# Exploring a minibinder's interface with a Desulfovibrionaceae mobile element protein

The starting design is a 64-residue minibinder that rests its strands and loops against a mobile element protein from Desulfovibrionaceae.

Starting design: FELPPGNTVLSQKTIDTEYGEITFILLYDEEENEIFILPYNEDGDPVDDFDFEKNPEILEAVLQ

Target: MSKKNDNVSVDEQEVPEKKKIESKYNPSMLRECIFNGMDASAILARMEIKHRQTLKQYVLKLMSDDKTYYEVKGLYLKNSRRPKVNNKLELKIYLKNLDLQGLVVSDGDEFSVLAEDGKIILTKV

Modelled complex:
């Protein structure tokens, strides 16, 4: 006895949109956490973020948007605006992150290097 | 699709899932020395909640 239709369309009103996974990026909250000196584990818990790499991406986005360096204990951000010497004694400088103040840099350009009085000076040749 | 320095992109795949079209970036995290899969939702935002245990075929597709 199956007079229970069947209102296939009633019972199965197909929702065309699937469940969407929303971003947890909240720049105001993230700024607050960073200014309060919270480490990565605390920020992950406060913002309910599961993965350190996801938090890393949000912090990197925030630095790009604000054009400001942010430091977070427990996140190893190699692309901070301050270049760091690595364990191979290499210093990587990402020119797109600098205010070049009118200096034009193109593929293939060369720089001379001078080390003087605690400075390393790069001059476009 | 550009990531900030400190990550090496190994592959990129966009897959239609039960959560919509998601772009999966397979990357090497140079800081942690590990492989990570970073999902981006249809809006292009990094998302945190994709469940590969429920979707092993997607995990396999991303890793190949």
């Amino acid at each position: 006895m199956s007079k229970k239709n069947d209102n296939v369309s009633v019972d199965e009103q197909e929702v065309p949109e699937k469940k969407k996974i929303e971003s947890k990026y909240n720049p105001s909250m993230l700024r607050e956490c960073i200014f309060n000196g919270m480490d990565a584990s605390a920020i992950l818990a406060r913002m309910e973020i599961k993965h350190r790499q996801t938090l890393k991406q949000y912090v990197l986005k925030l630095m790009s948007d604000d054009k400001t360096y942010y430091e977070v204990k427990g996140l190893y951000l190699k692309n901070s605006r301050r270049p760091k010497v690595n364990n191979k004694l290499e210093l990587k400088i990402y020119l797109k992150n600098l205010d070049l103040q009118g200096l034009v840099v193109s593929d293939g350009d060369e720089f001379s290097v001078l080390a003087e009085d605690g400075k390393i000076i790069l001059t476009k040749v | 699709f550009e990531l900030p320095p400190g990550n090496t992109v190994l592959s990129q795949k966009t897959i239609d899932t039960e959560y919509g079209e998601i772009t999966f970036i397979l990357l090497y995290d140079e800081e942690e020395n590990e492989i990570f899969i970073l999902p981006y939702n249809e809006d292009g935002d990094p998302v945190d909640d994709f469940d590969f245990e429920k979707n092993p075929e997607i995990l396999e597709a991303v890793l190949q």

The binder's Pro4, Asn7, Asp29, Phe36 and Leu38 meet the target's helical stretch from Gln53 to Leu60. An acidic binder loop, Asn41 to Phe50, reaches target residues including Ile21, Lys24, Lys50 and Thr54.

Every structure and every effect on binding here is computed, not measured. Each mutant is compared with the reference, meaning the best design so far.

## D49Y

The D49Y mutant is predicted to bind the target less well. In the binder's acidic loop, Asp49 forms salt bridges with target Lys24 and Lys50, whereas tyrosine only grazes target Ile21. Losing the charge pairing likely explains the decline, and Asp49 stays.

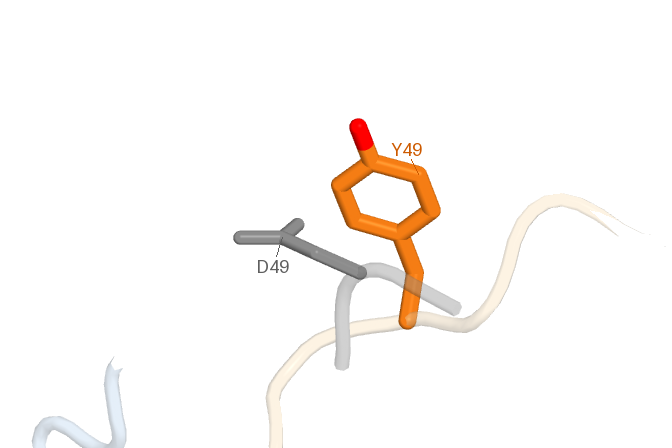
D49Y, with the old binder laid onto the new pose, the old side chain gray and the new orange; target residues, otherwise blue, are too distant to draw. Here and below, any dashes link polar atoms that lie close in one sampled model; the discussion ignores those that don't recur across predictions.

## F36L

When you put F36L into the binder, predicted affinity falls. Phe36, on the binder's third strand, lies against target His51 and Gln53. Leucine reaches only Gln53, suggesting that the broad ring matters for covering both. Phenylalanine is retained.

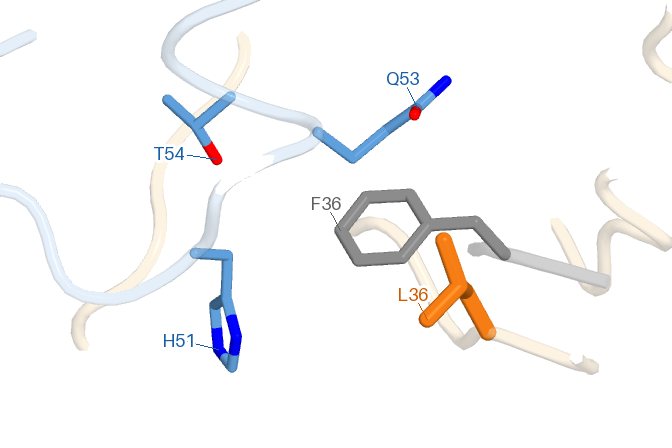
F36L with target His51, Gln53 and Thr54.

## D48L

D48L in the binder is expected to lower affinity sharply. The binder's loop residue Asp48 pairs with target Lys24 and hydrogen-bonds to the target's Thr54 and its backbone at Lys50 and His51. Leucine's side chain cannot make these bonds, and the mutant cannot be placed reliably on the target. The aspartate, apparently an anchor, stays.

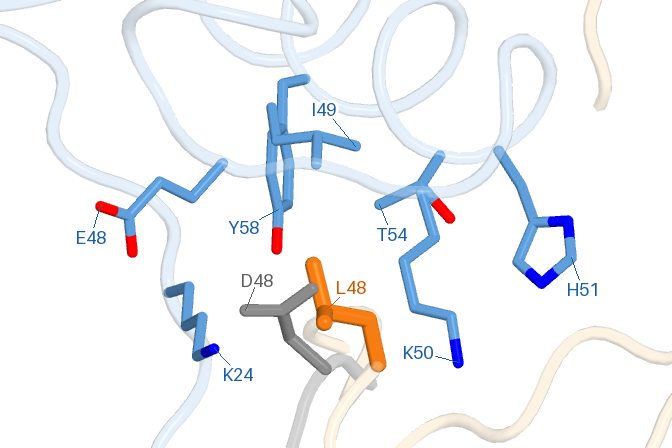
D48L with target Lys24, Lys50, His51 and Thr54 among its neighbours.

## P46A

Grafting P46A onto the reference improves its modelled grip. In the binder's acidic loop, alanine gives up proline's packing against target Tyr58 but keeps the backbone hydrogen bond to it and the contact with target Gln57. Elsewhere, binder Tyr40 takes over from Leu38 against Gln57, and binder Pro5 meets target Leu77. Removing the rigid ring may let the loop settle. This mutant becomes the reference.

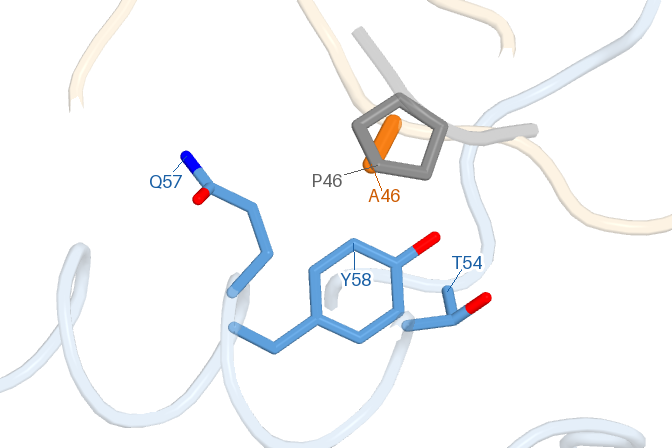
P46A with target Thr54, Gln57 and Tyr58.

## F36H

The F36H mutant is predicted to bind more weakly. Like leucine, histidine keeps target Gln53 but loses target His51, and binder Asn7 also loses its hydrogen bond to Gln53. A smaller, more polar ring seems a poor substitute, so Phe36 stays.

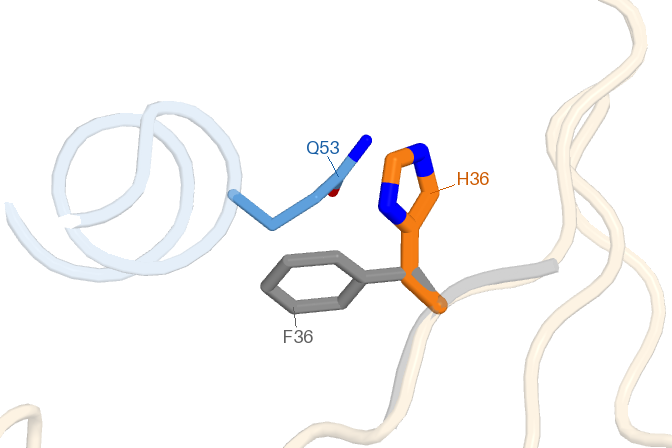
F36H with target Gln53, the old binder laid onto the new pose.

## A46V

When you put A46V into the binder, computed affinity holds. Valine keeps the backbone bond to target Tyr58 and adds packing against target Thr54 and Tyr58. However, binder Tyr40 loses target Gln57, and binder Asp45 loses a salt bridge to target Lys61. These changes may cancel, and Ala46 remains.

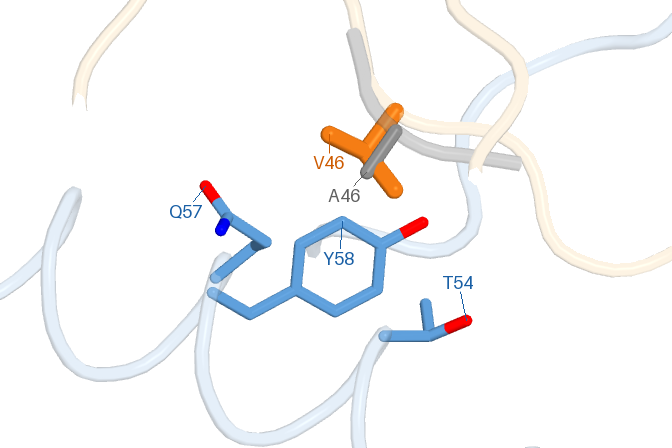
A46V with target Thr54, Gln57 and Tyr58.

## D48E

D48E in the binder is expected to raise affinity. Glutamate preserves the salt bridge to target Lys24 and the bond to the target's Lys50 backbone. Relative to the reference, it adds hydrogen bonds to the target's Thr54 and His51 backbone, plus contact with target Ile49. An extra methylene plausibly positions the same charge better. Glu48 is carried forward with Ala46.

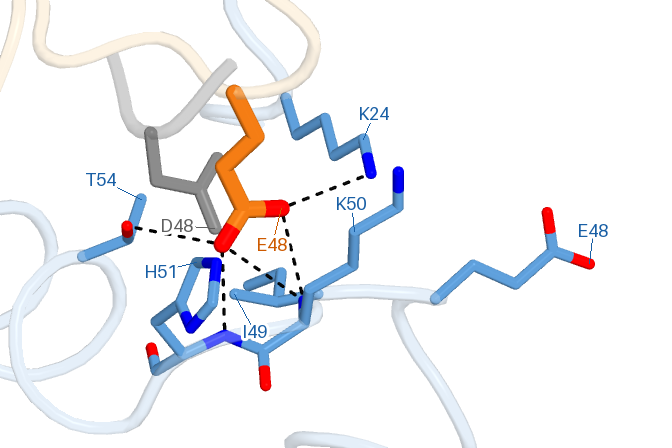
D48E with target Lys24, Ile49, Lys50, His51 and Thr54.

## E31A

Grafting E31A onto the reference loosens its predicted grip. The binder's loop residue Glu31 forms a salt bridge with target Lys56 and leans on target Tyr76. Alanine makes no lasting contact, probably because it lacks both charge and reach. Glu31 is kept.

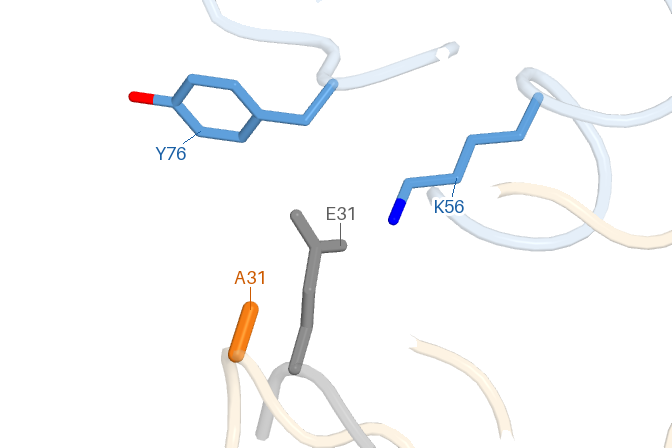
E31A with target Lys56 and Tyr76.

## E31Y

The E31Y mutant binds less well in the prediction. Tyrosine trades target Lys56 and Tyr76 for contact with target Lys84. Although binder Asp29 now pairs with Lys56, bulk apparently cannot replace what glutamate supplies. The reference is unchanged.

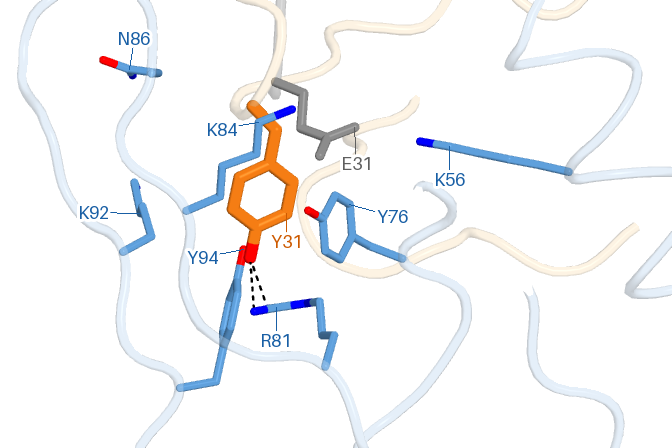
E31Y with target residues including Lys56, Tyr76 and Lys84.

## E2M

When you put E2M into the binder, predicted affinity rises. Near the binder's amino terminus, Glu2 offers only a backbone hydrogen bond to target Gln57. Methionine instead lies along the target helix at Leu60, Lys61 and Ser64. Its flexible, nonpolar chain likely suits the leucine and the lysine's hydrocarbon stem. Met2 joins Ala46 and Glu48 in the reference.

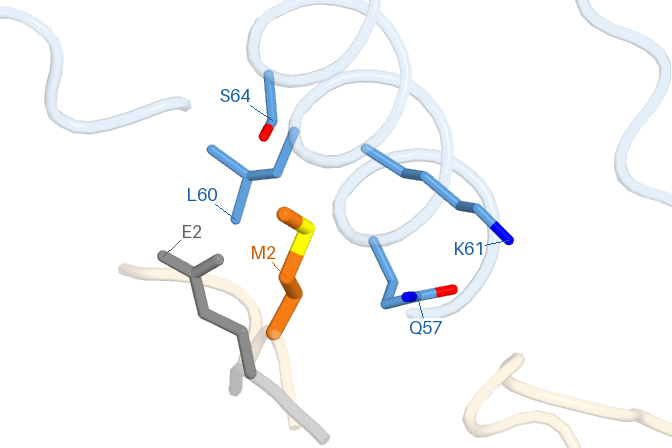
E2M with target Gln57, Leu60, Lys61 and Ser64.

## I15L

I15L in the binder is expected to leave affinity intact. Neither isomer keeps contact with the target from this first-strand position, consistent with a neutral replacement. Ile15 stays.

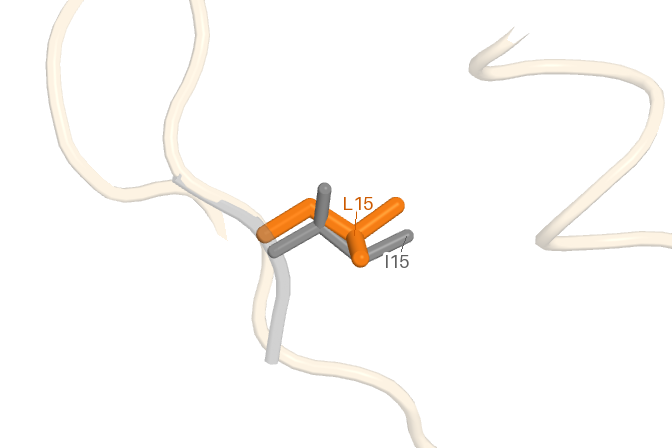
I15L, with no target residue near enough to draw.

## D43N

Grafting D43N onto the reference leaves its modelled grip about the same. The binder's loop residue Asp43 pairs with target Lys20 in the starting design but has no stable partner in the reference. Asparagine finds none either, so the charge appears dispensable. The replacement is not adopted.

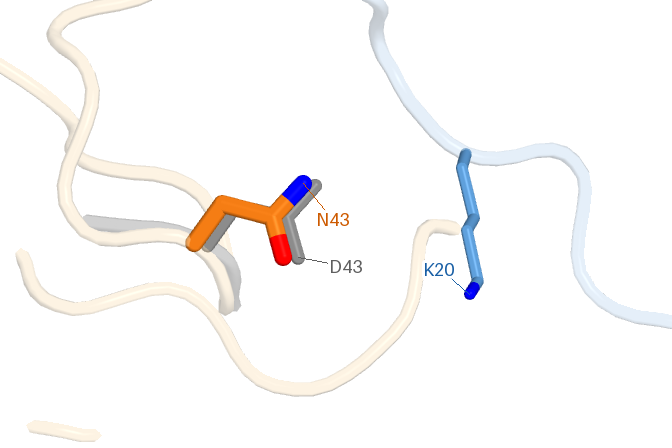
D43N with target Lys20.

## V47I

The V47I mutant is predicted to bind about equally well. Val47, in the binder's acidic loop, rests on target Ile21. Isoleucine preserves that hydrophobic pairing and also reaches target Ser23, without evident benefit. Valine remains.

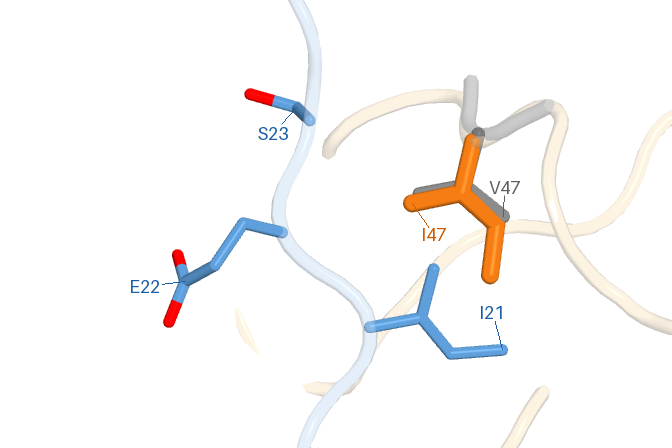
V47I with target Ile21, Glu22 and Ser23.

## V47R

When you put V47R into the binder, computed affinity falls steeply. No trustworthy pose emerges, so arginine's contacts are unknown. Since valine and isoleucine both suit target Ile21, a long, positive side chain is probably ill-matched to this hydrophobic spot in a lysine-rich target loop. Val47 stays.

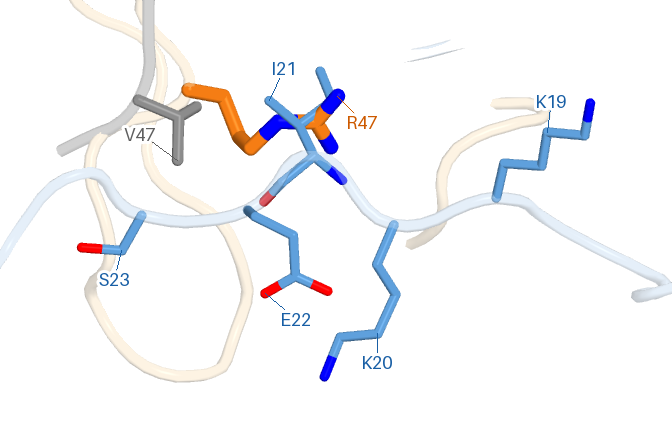
V47R laid onto the earlier design's pose, with target Lys19 through Ser23.

## E18Y

E18Y in the binder is expected to leave affinity much as it is. The binder's loop residue Glu18 only brushes target Lys18 and Lys19. Tyrosine settles against Lys19, but this contact may be too peripheral to matter. Glu18 is retained.

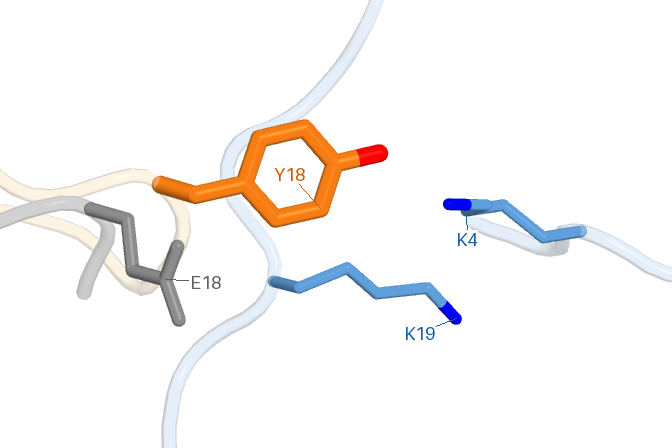
E18Y with target Lys4 and Lys19.

## L38M

Grafting L38M onto the reference weakens its predicted hold. On the binder's third strand, Leu38 just skims target Gln53 and Thr54. Methionine presses against Gln53, while binder Met2, Pro5 and Ala46 lose contacts with target Ser64, Lys56 and Thr54, respectively. The longer chain may disturb the surrounding fit, and Leu38 stays.

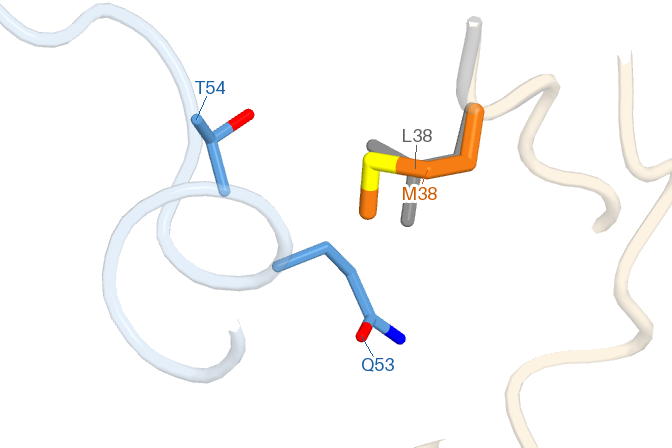
L38M with target Gln53 and Thr54, the old binder laid onto the new pose.

## Y19F

The Y19F mutant binds about equally well in the prediction. At this binder loop position, either ring lies against target Lys19 and Ile21, suggesting that the hydroxyl contributes little. Tyr19 remains.

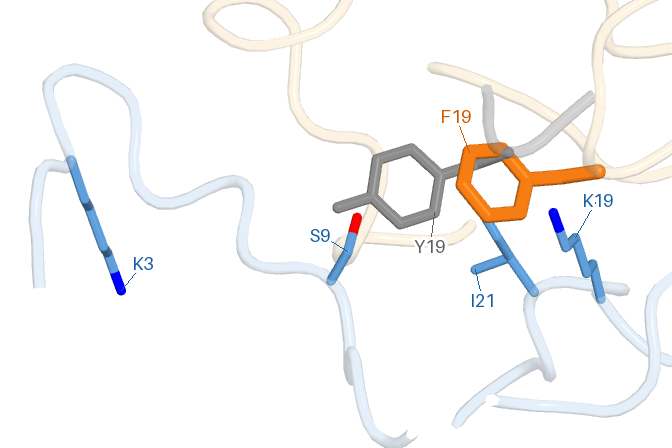
Y19F with target residues including Lys19 and Ile21.

## D51G

When you put D51G into the binder, expected affinity holds. Neither residue engages the target steadily from this loop position. Binder Asp49 gains a salt bridge to target Lys24 without shifting the outcome, and binder Asp51 is kept.

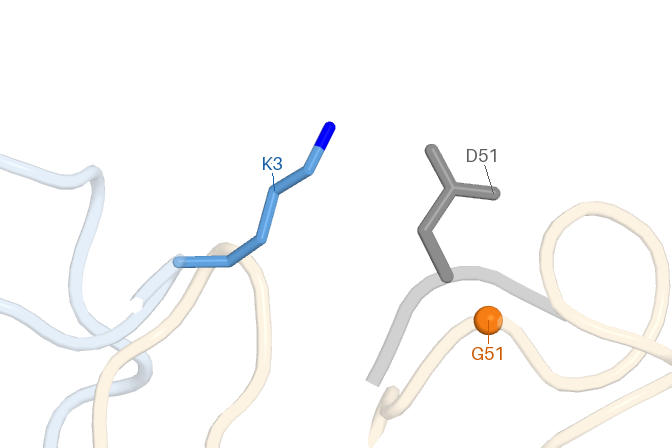
D51G with target Lys3.

## The final design

The best design is E2M+P46A+D48E. It is predicted to bind far better than the starting design, and its interface is modelled with confidence.

Final sequence: FMLPPGNTVLSQKTIDTEYGEITFILLYDEEENEIFILPYNEDGDAVEDFDFEKNPEILEAVLQ

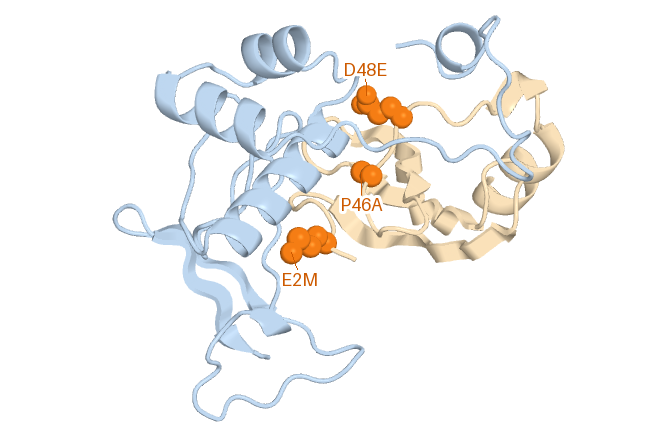
The whole final complex, with the target pale blue, the binder pale orange and the E2M+P46A+D48E side chains as orange spheres.

## What this target wants from a binder

The predictions favor acidic side chains that meet the target's lysines directly. Binder position 48 does best with glutamate, which pairs with target Lys24 and hydrogen-bonds around target Lys50, His51 and Thr54. Binder Asp49 and Glu31 complement target Lys50 and Lys56. Acids without steady partners, at binder positions 18, 43 and 51, tolerate the neutral replacements tried.

The favored packing combines binder Met2 along the target helix, binder Phe36 across target His51 and Gln53, and valine or isoleucine at binder position 47 against target Ile21. Binder position 46 prefers alanine or valine to proline, and position 19 accepts tyrosine or phenylalanine.

Within the binder, the predictions argue against removing the acids at 31 and 49, exchanging Phe36 for leucine or histidine, and placing methionine at 38. Above all, they disfavor leucine at the polar anchor at 48 and arginine at the hydrophobic contact at 47.